Side-chain preferences of a nanobody modelled against a Phytophthora ABM domain-containing protein

The target is an ABM domain-containing protein from Phytophthora, or possibly one domain of it: MVYTLVVHLHTKEGKDIEEKVHNKLIEASQTYMKDAEVIGWHVMQDHVDTRKWTIVERYERQSSLEIHQANPYYAEFGVYMGALLDQPLEIYQFNELDTSKPVHVE

The starting binder is a nanobody (VHH): QLQLVESGGGLVQAGGSLRLSCTASGSADNMGWFRQGPGKEREFVAVINVKFGSTYYVDSVKGRFTISRDNAKNTLYLQMNSLKSEDTAVYYCAAQRLSNGLMPLYWGKGTRVTVSS

The two are predicted to dock like this:
Amino acid sequence: MVYTLVVHLHTKEGKDIEEKVHNKLIEASQTYMKDAEVIGWHVMQDHVDTRKWTIVERYERQSSLEIHQANPYYAEFGVYMGALLDQPLEIYQFNELDTSKPVHVE
Amino acid sequence: QLQLVESGGGLVQAGGSLRLSCTASGSADNMGWFRQGPGKEREFVAVINVKFGSTYYVDSVKGRFTISRDNAKNTLYLQMNSLKSEDTAVYYCAAQRLSNGLMPLYWGKGTRVTVSS
Repeated sequence: MVYTLVVHLHTKEGKDIEEKVHNKLIEASQTYMKDAEVIGWHVMQDHVDTRKWTIVERYERQSSLEIHQANPYYAEFGVYMGALLDQPLEIYQFNELDTSKPVHVE
Repeated sequence: QLQLVESGGGLVQAGGSLRLSCTASGSADNMGWFRQGPGKEREFVAVINVKFGSTYYVDSVKGRFTISRDNAKNTLYLQMNSLKSEDTAVYYCAAQRLSNGLMPLYWGKGTRVTVSS
């Protein structure tokens, strides 16, 4: 069952900070999308508040997280992003519903 | 609080080697080295993930520097080989805890490395 994380980030104020976050999230998406068992690693910024960012991470299964965390890039990403945040991460975890087959709704 | 104490800095001729050490007072999820050269900003050098042992290096030190950790002693190392004059800097040990949500970095006082030609 596809295992999904939704991660909300709130970053420090400043245009230089916004550019760093923007570019680092893109690099991270490009990096992690190459890893085994990563289905998606999507990065986005709130359409109004430039300090709010969201990552949607989709994995083949919950155990795929260990493969993701074992990527050498993971530690560097953590160190880089930690310097740019001003609030704790919000992390939400899901089992994705399988929408590939017909269902009956009563 | 996490305390970090570096040692092993000194004066060395170009082409030489040094090993830096950093002892931590408690646990961390990532540990690494940064450096600040004369008139420069502090820059990333290397990081190790404590759980997985995976490592990441800045390109300018790949193949010359090796980061490692002794879990029993809670000590981080940086083996620096084939040193160049541009490696001259104050080297800082850093540690990060990911469970805090803010992912705070803790810093040592630094140890000076001078590479003479």

The site comprises a largely helical stretch of the target, from Glu66 to Ala83, and the strand following Pro88. Initially, binder residues Phe52, Ser54 and Tyr56 cover the region around target Pro72, Phe34 and Leu105 meet target Val79, and binder residues 101 to 103 reach toward the strand. Numbering is sequential along each chain and follows no antibody scheme. All structures and effects on binding described here are computed rather than measured.

1. Phenylalanine in place of the binder's Met103 is predicted to be deleterious. The ring keeps methionine's contacts with target Gly82 and Leu89 and adds Gly78 and Leu85, but binder Gln96 loses its hydrogen bond to the target's Val79 backbone. The added bulk may disturb its surroundings.

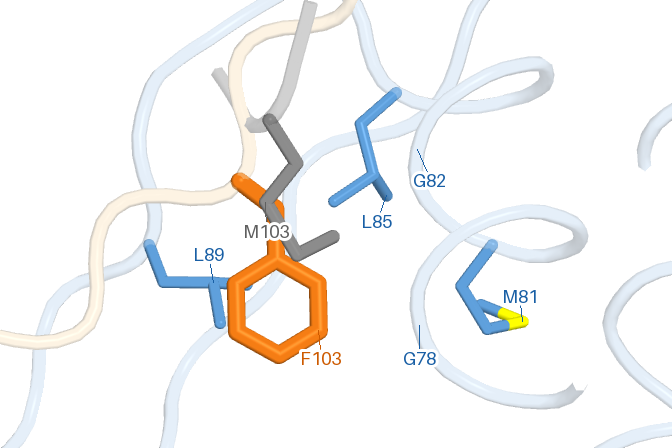
Phenylalanine (orange) in place of Met103 (gray), with target Gly78, Gly82, Leu85 and Leu89 (blue). Here and below, any dashes link polar atoms that lie close in one sampled model; the discussion ignores those that don't recur across predictions.

2. Proline in place of Ser54 brings a large predicted loss. Serine rests against target Pro72, whereas the variant cannot be placed reliably. Proline's constrained backbone may distort this binder loop.

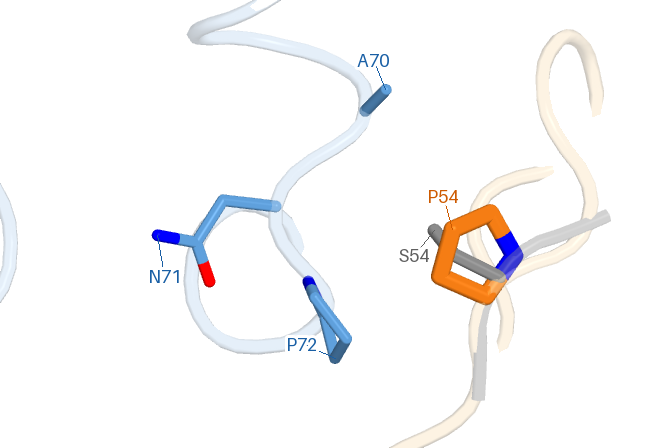
Proline in place of Ser54, with target Ala70, Asn71 and Pro72.

3. Tyrosine in place of Phe52 is predicted to be neutral, and phenylalanine stays. Both rings lie against target Gln69 and Ala70, so the hydroxyl appears to add little.

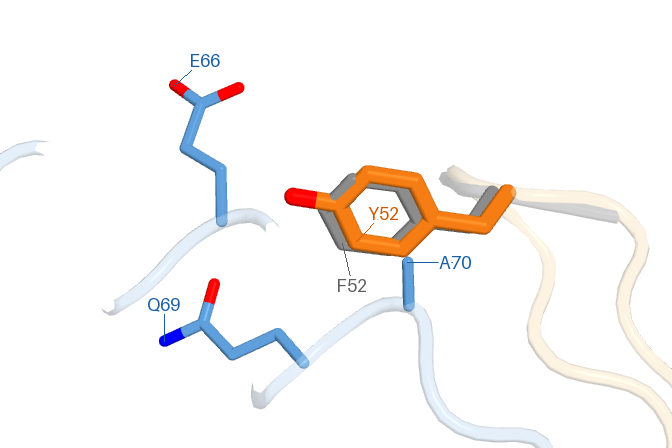
Tyrosine in place of Phe52, with target Glu66, Gln69 and Ala70.

4. With leucine in place of Asn30, the predicted loss is large. Asparagine contacts target Ala75, but leucine yields no dependable binding mode. Although alanine might seem a suitable partner for leucine, the binder loop may need asparagine's polarity or backbone preferences.

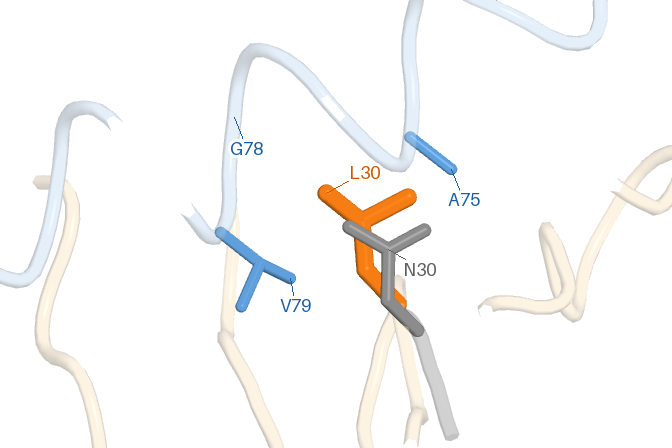
Leucine in place of Asn30, with target Ala75, Gly78 and Val79.

5. Threonine in place of Ser54 gives a large predicted gain and becomes the running best. Both residues touch target Pro72, so the contacts alone do not explain the difference. Threonine's extra methyl group may fit the proline ring more closely or steady the loop.

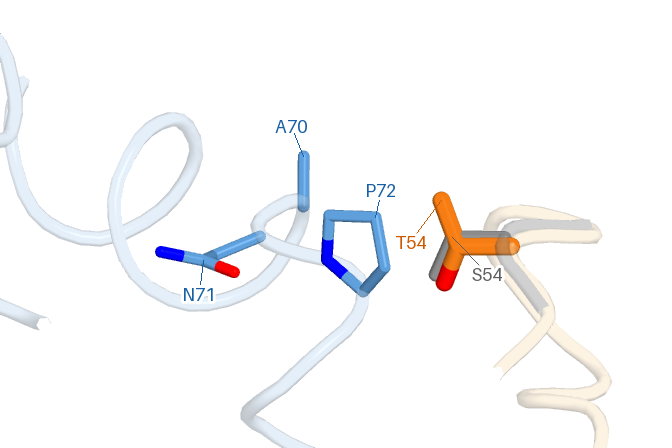
Threonine in place of Ser54, with target Ala70, Asn71 and Pro72.

6. Phenylalanine in place of Met103, now alongside Thr54, is predicted to be strongly deleterious. The ring retains target Gly82 and Leu89 but exchanges Met81 for Leu85. Together with step 1, this suggests that a flexible chain fits between helix and strand better than a rigid ring.

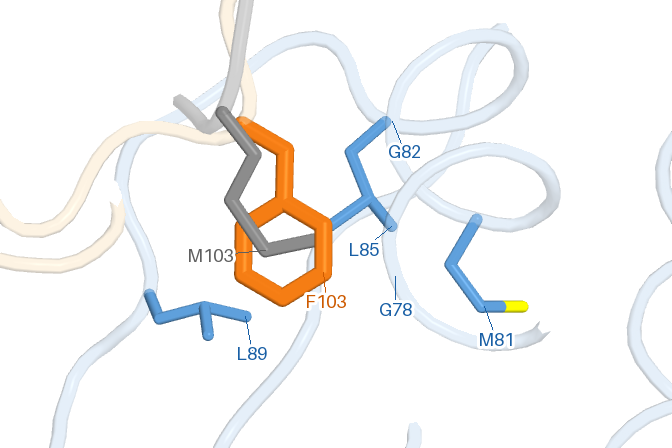
Phenylalanine in place of Met103, with target Met81, Gly82, Leu85 and Leu89.

7. Tyrosine in place of Thr54 causes a large predicted loss. Threonine's contact with target Pro72 gives way to an uncertain complex. The position seems to suit a small residue that leaves the backbone less constrained than proline does.

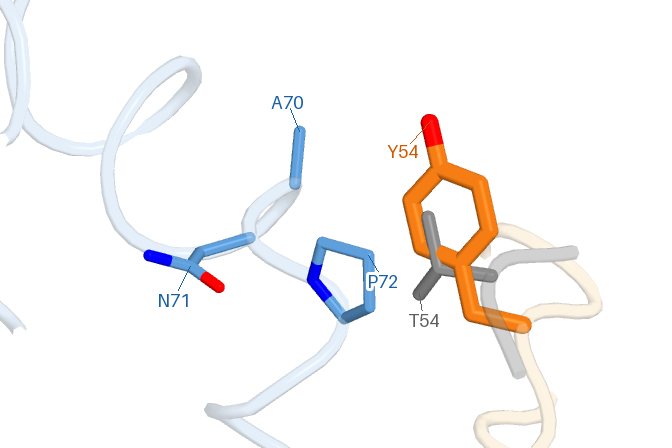
Tyrosine in place of Thr54, with target Ala70, Asn71 and Pro72.

8. Arginine in place of Leu102 is predicted to be beneficial and is carried forward. In the running best, leucine lies against target Leu85, Asp86 and Gln87, whereas arginine reaches target Glu90 and forms a salt bridge, a plausible source of the gain. Elsewhere, binder Phe34 picks up target Ala83, and binder Asn49 hydrogen-bonds to the target's Gln69 backbone. Binder Glu41 also approaches the like-charged target Asp16, apparently at a tolerable cost.

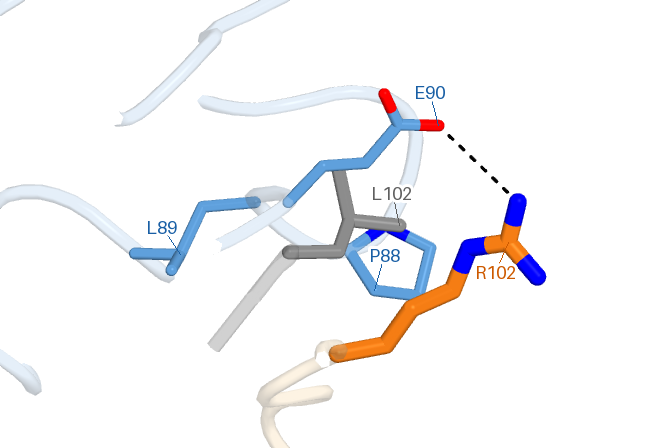
Arginine in place of Leu102, with target Pro88, Leu89 and Glu90, the old binder superposed on the new pose.

9. Phenylalanine in place of Arg102 produces a predicted loss. The ring touches target Pro88 but cannot replace the salt bridge to Glu90, and the contacts just gained by binder Phe34 and Asn49 disappear. Binder Gly101 also shifts its backbone hydrogen bond from target Ile91 to Leu89. Positive charge seems more useful here than either hydrophobic side chain.

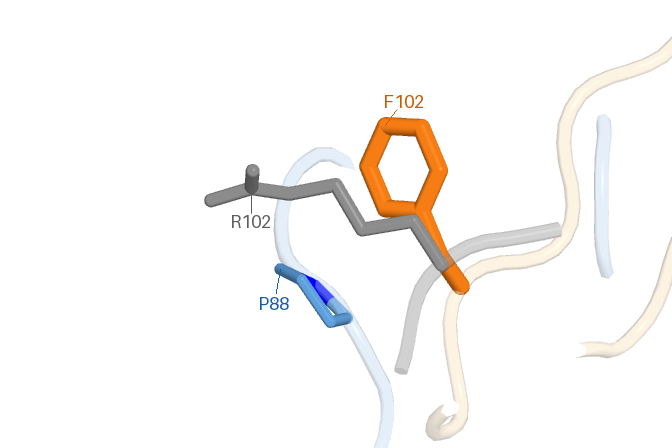
Phenylalanine in place of Arg102, with target Pro88, the old binder superposed on the new pose.

10. Tryptophan in place of Gln96 is predicted to be highly deleterious. Glutamine lies against target Gly78 and Val79 and hydrogen-bonds to their backbone, while the variant has no trustworthy placement. The indole is probably too bulky to reproduce this close polar approach.

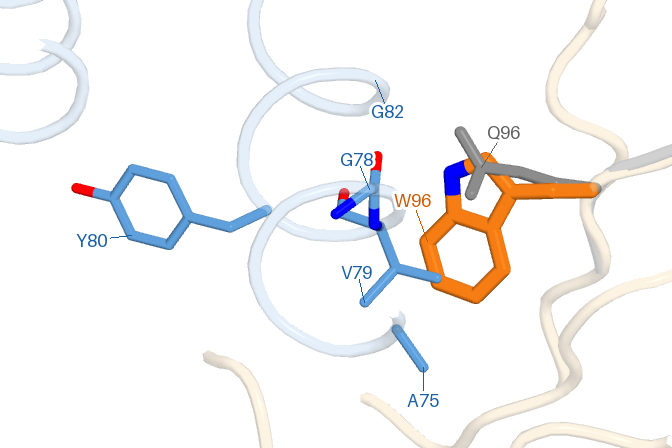
Tryptophan in place of Gln96, with target Gly78 and Val79, the variant superposed on the earlier pose.

11. For tyrosine in place of Leu105, a large loss is predicted. Leucine covers target Val79, Gly82 and Ala83, but with tyrosine the arrangement of the chains is uncertain. This nonpolar helical patch may not accommodate a longer, polar-tipped ring.

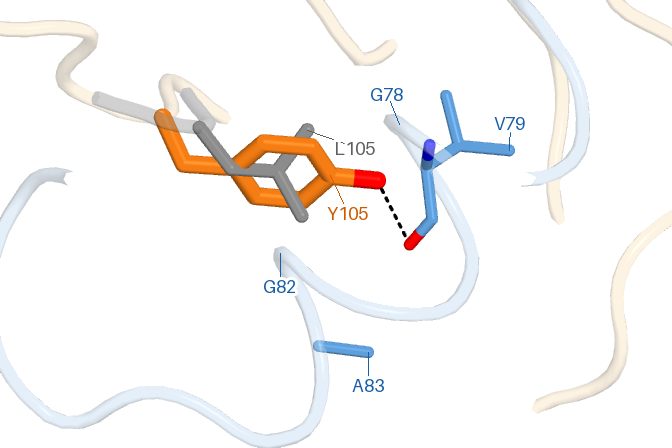
Tyrosine in place of Leu105, with target Val79, Gly82 and Ala83.

12. Tryptophan in place of Val47 leads to a large predicted loss. Valine sits against target Ala75, Glu76 and Val79, and no reliable complex emerges for the variant. So large a side chain could hold the nanobody away from the helix.

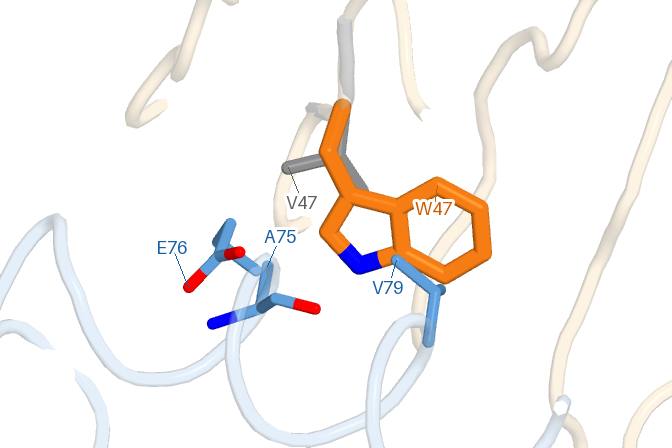
Tryptophan in place of Val47, with target Ala75, Glu76 and Val79, the variant superposed on the earlier pose.

13. Arginine in place of Lys51 leaves predicted binding essentially unchanged and is not retained. It preserves the salt bridge to target Glu66 and adds packing against that residue, without evident benefit.

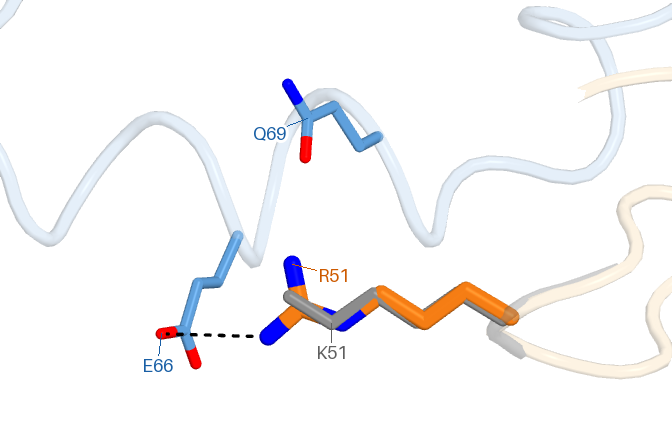
Arginine in place of Lys51, with target Glu66 and Gln69.

14. Histidine in place of Lys51 is predicted to be neutral, so lysine remains. Histidine gives up the bridge to target Glu66 and makes no persistent contact. That ion pair therefore seems to contribute little, perhaps because water competes for both charges.

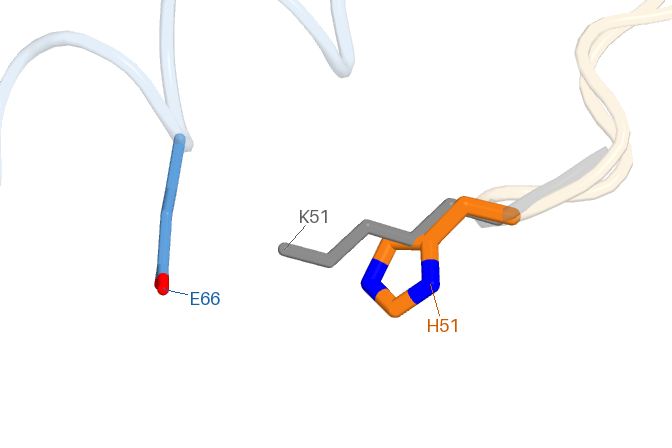
Histidine in place of Lys51, with target Glu66.

15. Arginine in place of Gly101 makes no appreciable predicted difference, and the running best stands. The backbone hydrogen bond with target Ile91 survives, and the new side chain meets target Tyr92. The position appears to act mainly through its backbone.

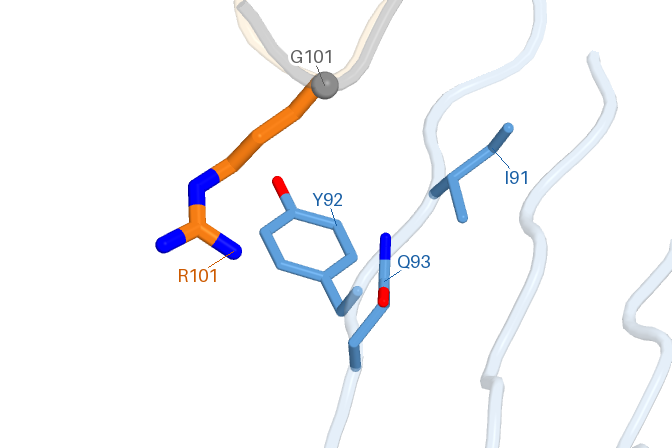
Arginine in place of Gly101, with target Ile91, Tyr92 and Gln93.

16. Aspartate in place of Phe52 incurs a large predicted loss. The ring spans target Glu66, Gln69 and Ala70, whereas aspartate only grazes the latter two, and binder Lys51 loses its salt bridge. Since that bridge seems dispensable in step 14, lost packing and repulsion from Glu66 are likelier causes.

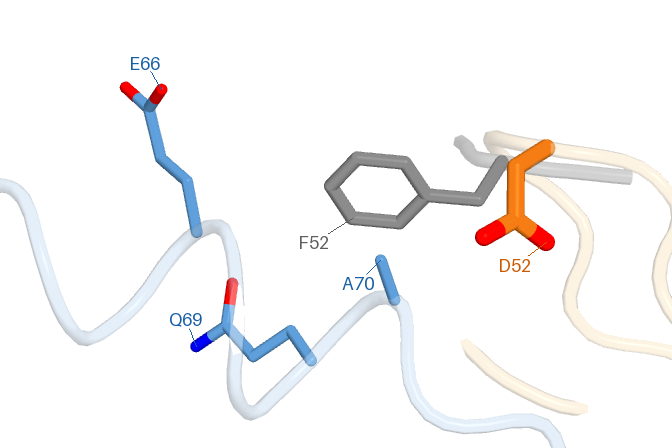
Aspartate in place of Phe52, with target Glu66, Gln69 and Ala70.

17. Threonine in place of Pro104 yields a predicted gain, and the swap joins the running best. Both residues contact target Pro88, while binder Gln96 loses its packing and hydrogen bond with target Val79. These contacts do not account for the gain, though removing proline may let the loop settle more comfortably.

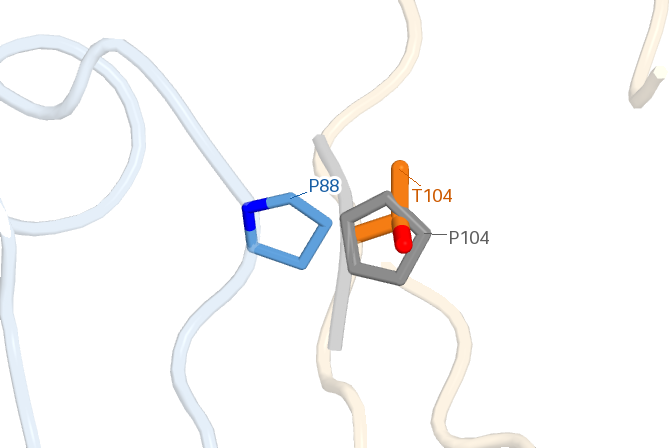
Threonine in place of Pro104, with target Pro88.

18. Histidine in place of Tyr56 is predicted to be neutral and is not adopted. The smaller ring keeps target Glu76 but loses target Tyr73, suggesting that the latter contact matters little.

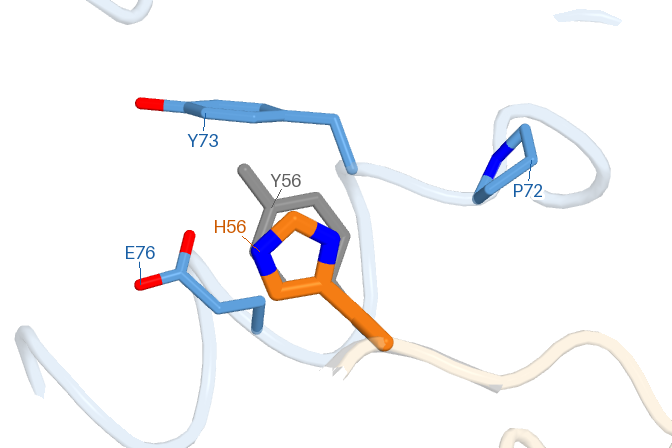
Histidine in place of Tyr56, with target Pro72, Tyr73 and Glu76.

The best design overall carries threonine in place of Ser54, arginine in place of Leu102 and threonine in place of Pro104. It shows a large predicted gain over the start, with a confidently modelled interface.

Its sequence is: QLQLVESGGGLVQAGGSLRLSCTASGSADNMGWFRQGPGKEREFVAVINVKFGTTYYVDSVKGRFTISRDNAKNTLYLQMNSLKSEDTAVYYCAAQRLSNGRMTLYWGKGTRVTVSS

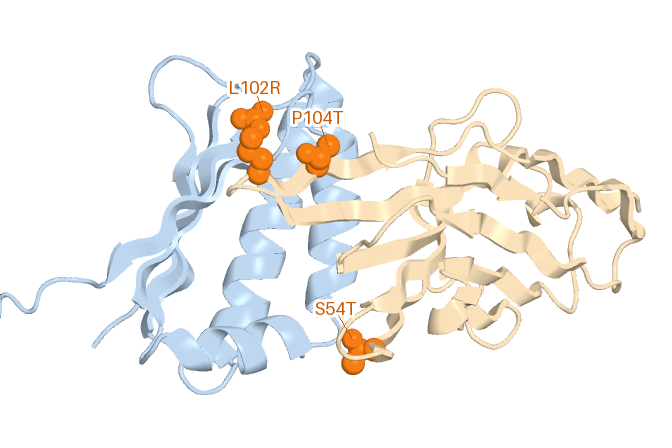
The final complex, with the target pale blue, the binder pale orange and the side chains that differ from the start as orange spheres.

Against this target, the predictions favor a binder that fits closely along the helical surface. That means aliphatic side chains at binder positions 47 and 105 around target Val79, glutamine at 96 to reach the helix backbone, asparagine at 30, an aromatic ring at 52 and threonine at 54 against target Pro72. Along the target strand, they favor arginine at 102 to pair with Glu90, flexible methionine at 103 and threonine at 104, with the backbones of binder residues 101 and 103 hydrogen-bonded to target Ile91 and Leu89, respectively. Binder positions 51, 56 and 101 tolerate the alternatives tried. The predictions argue against aromatic bulk at 47, 54, 96, 102, 103 and 105, and against proline at 54, leucine at 30 and a short acidic side chain at 52.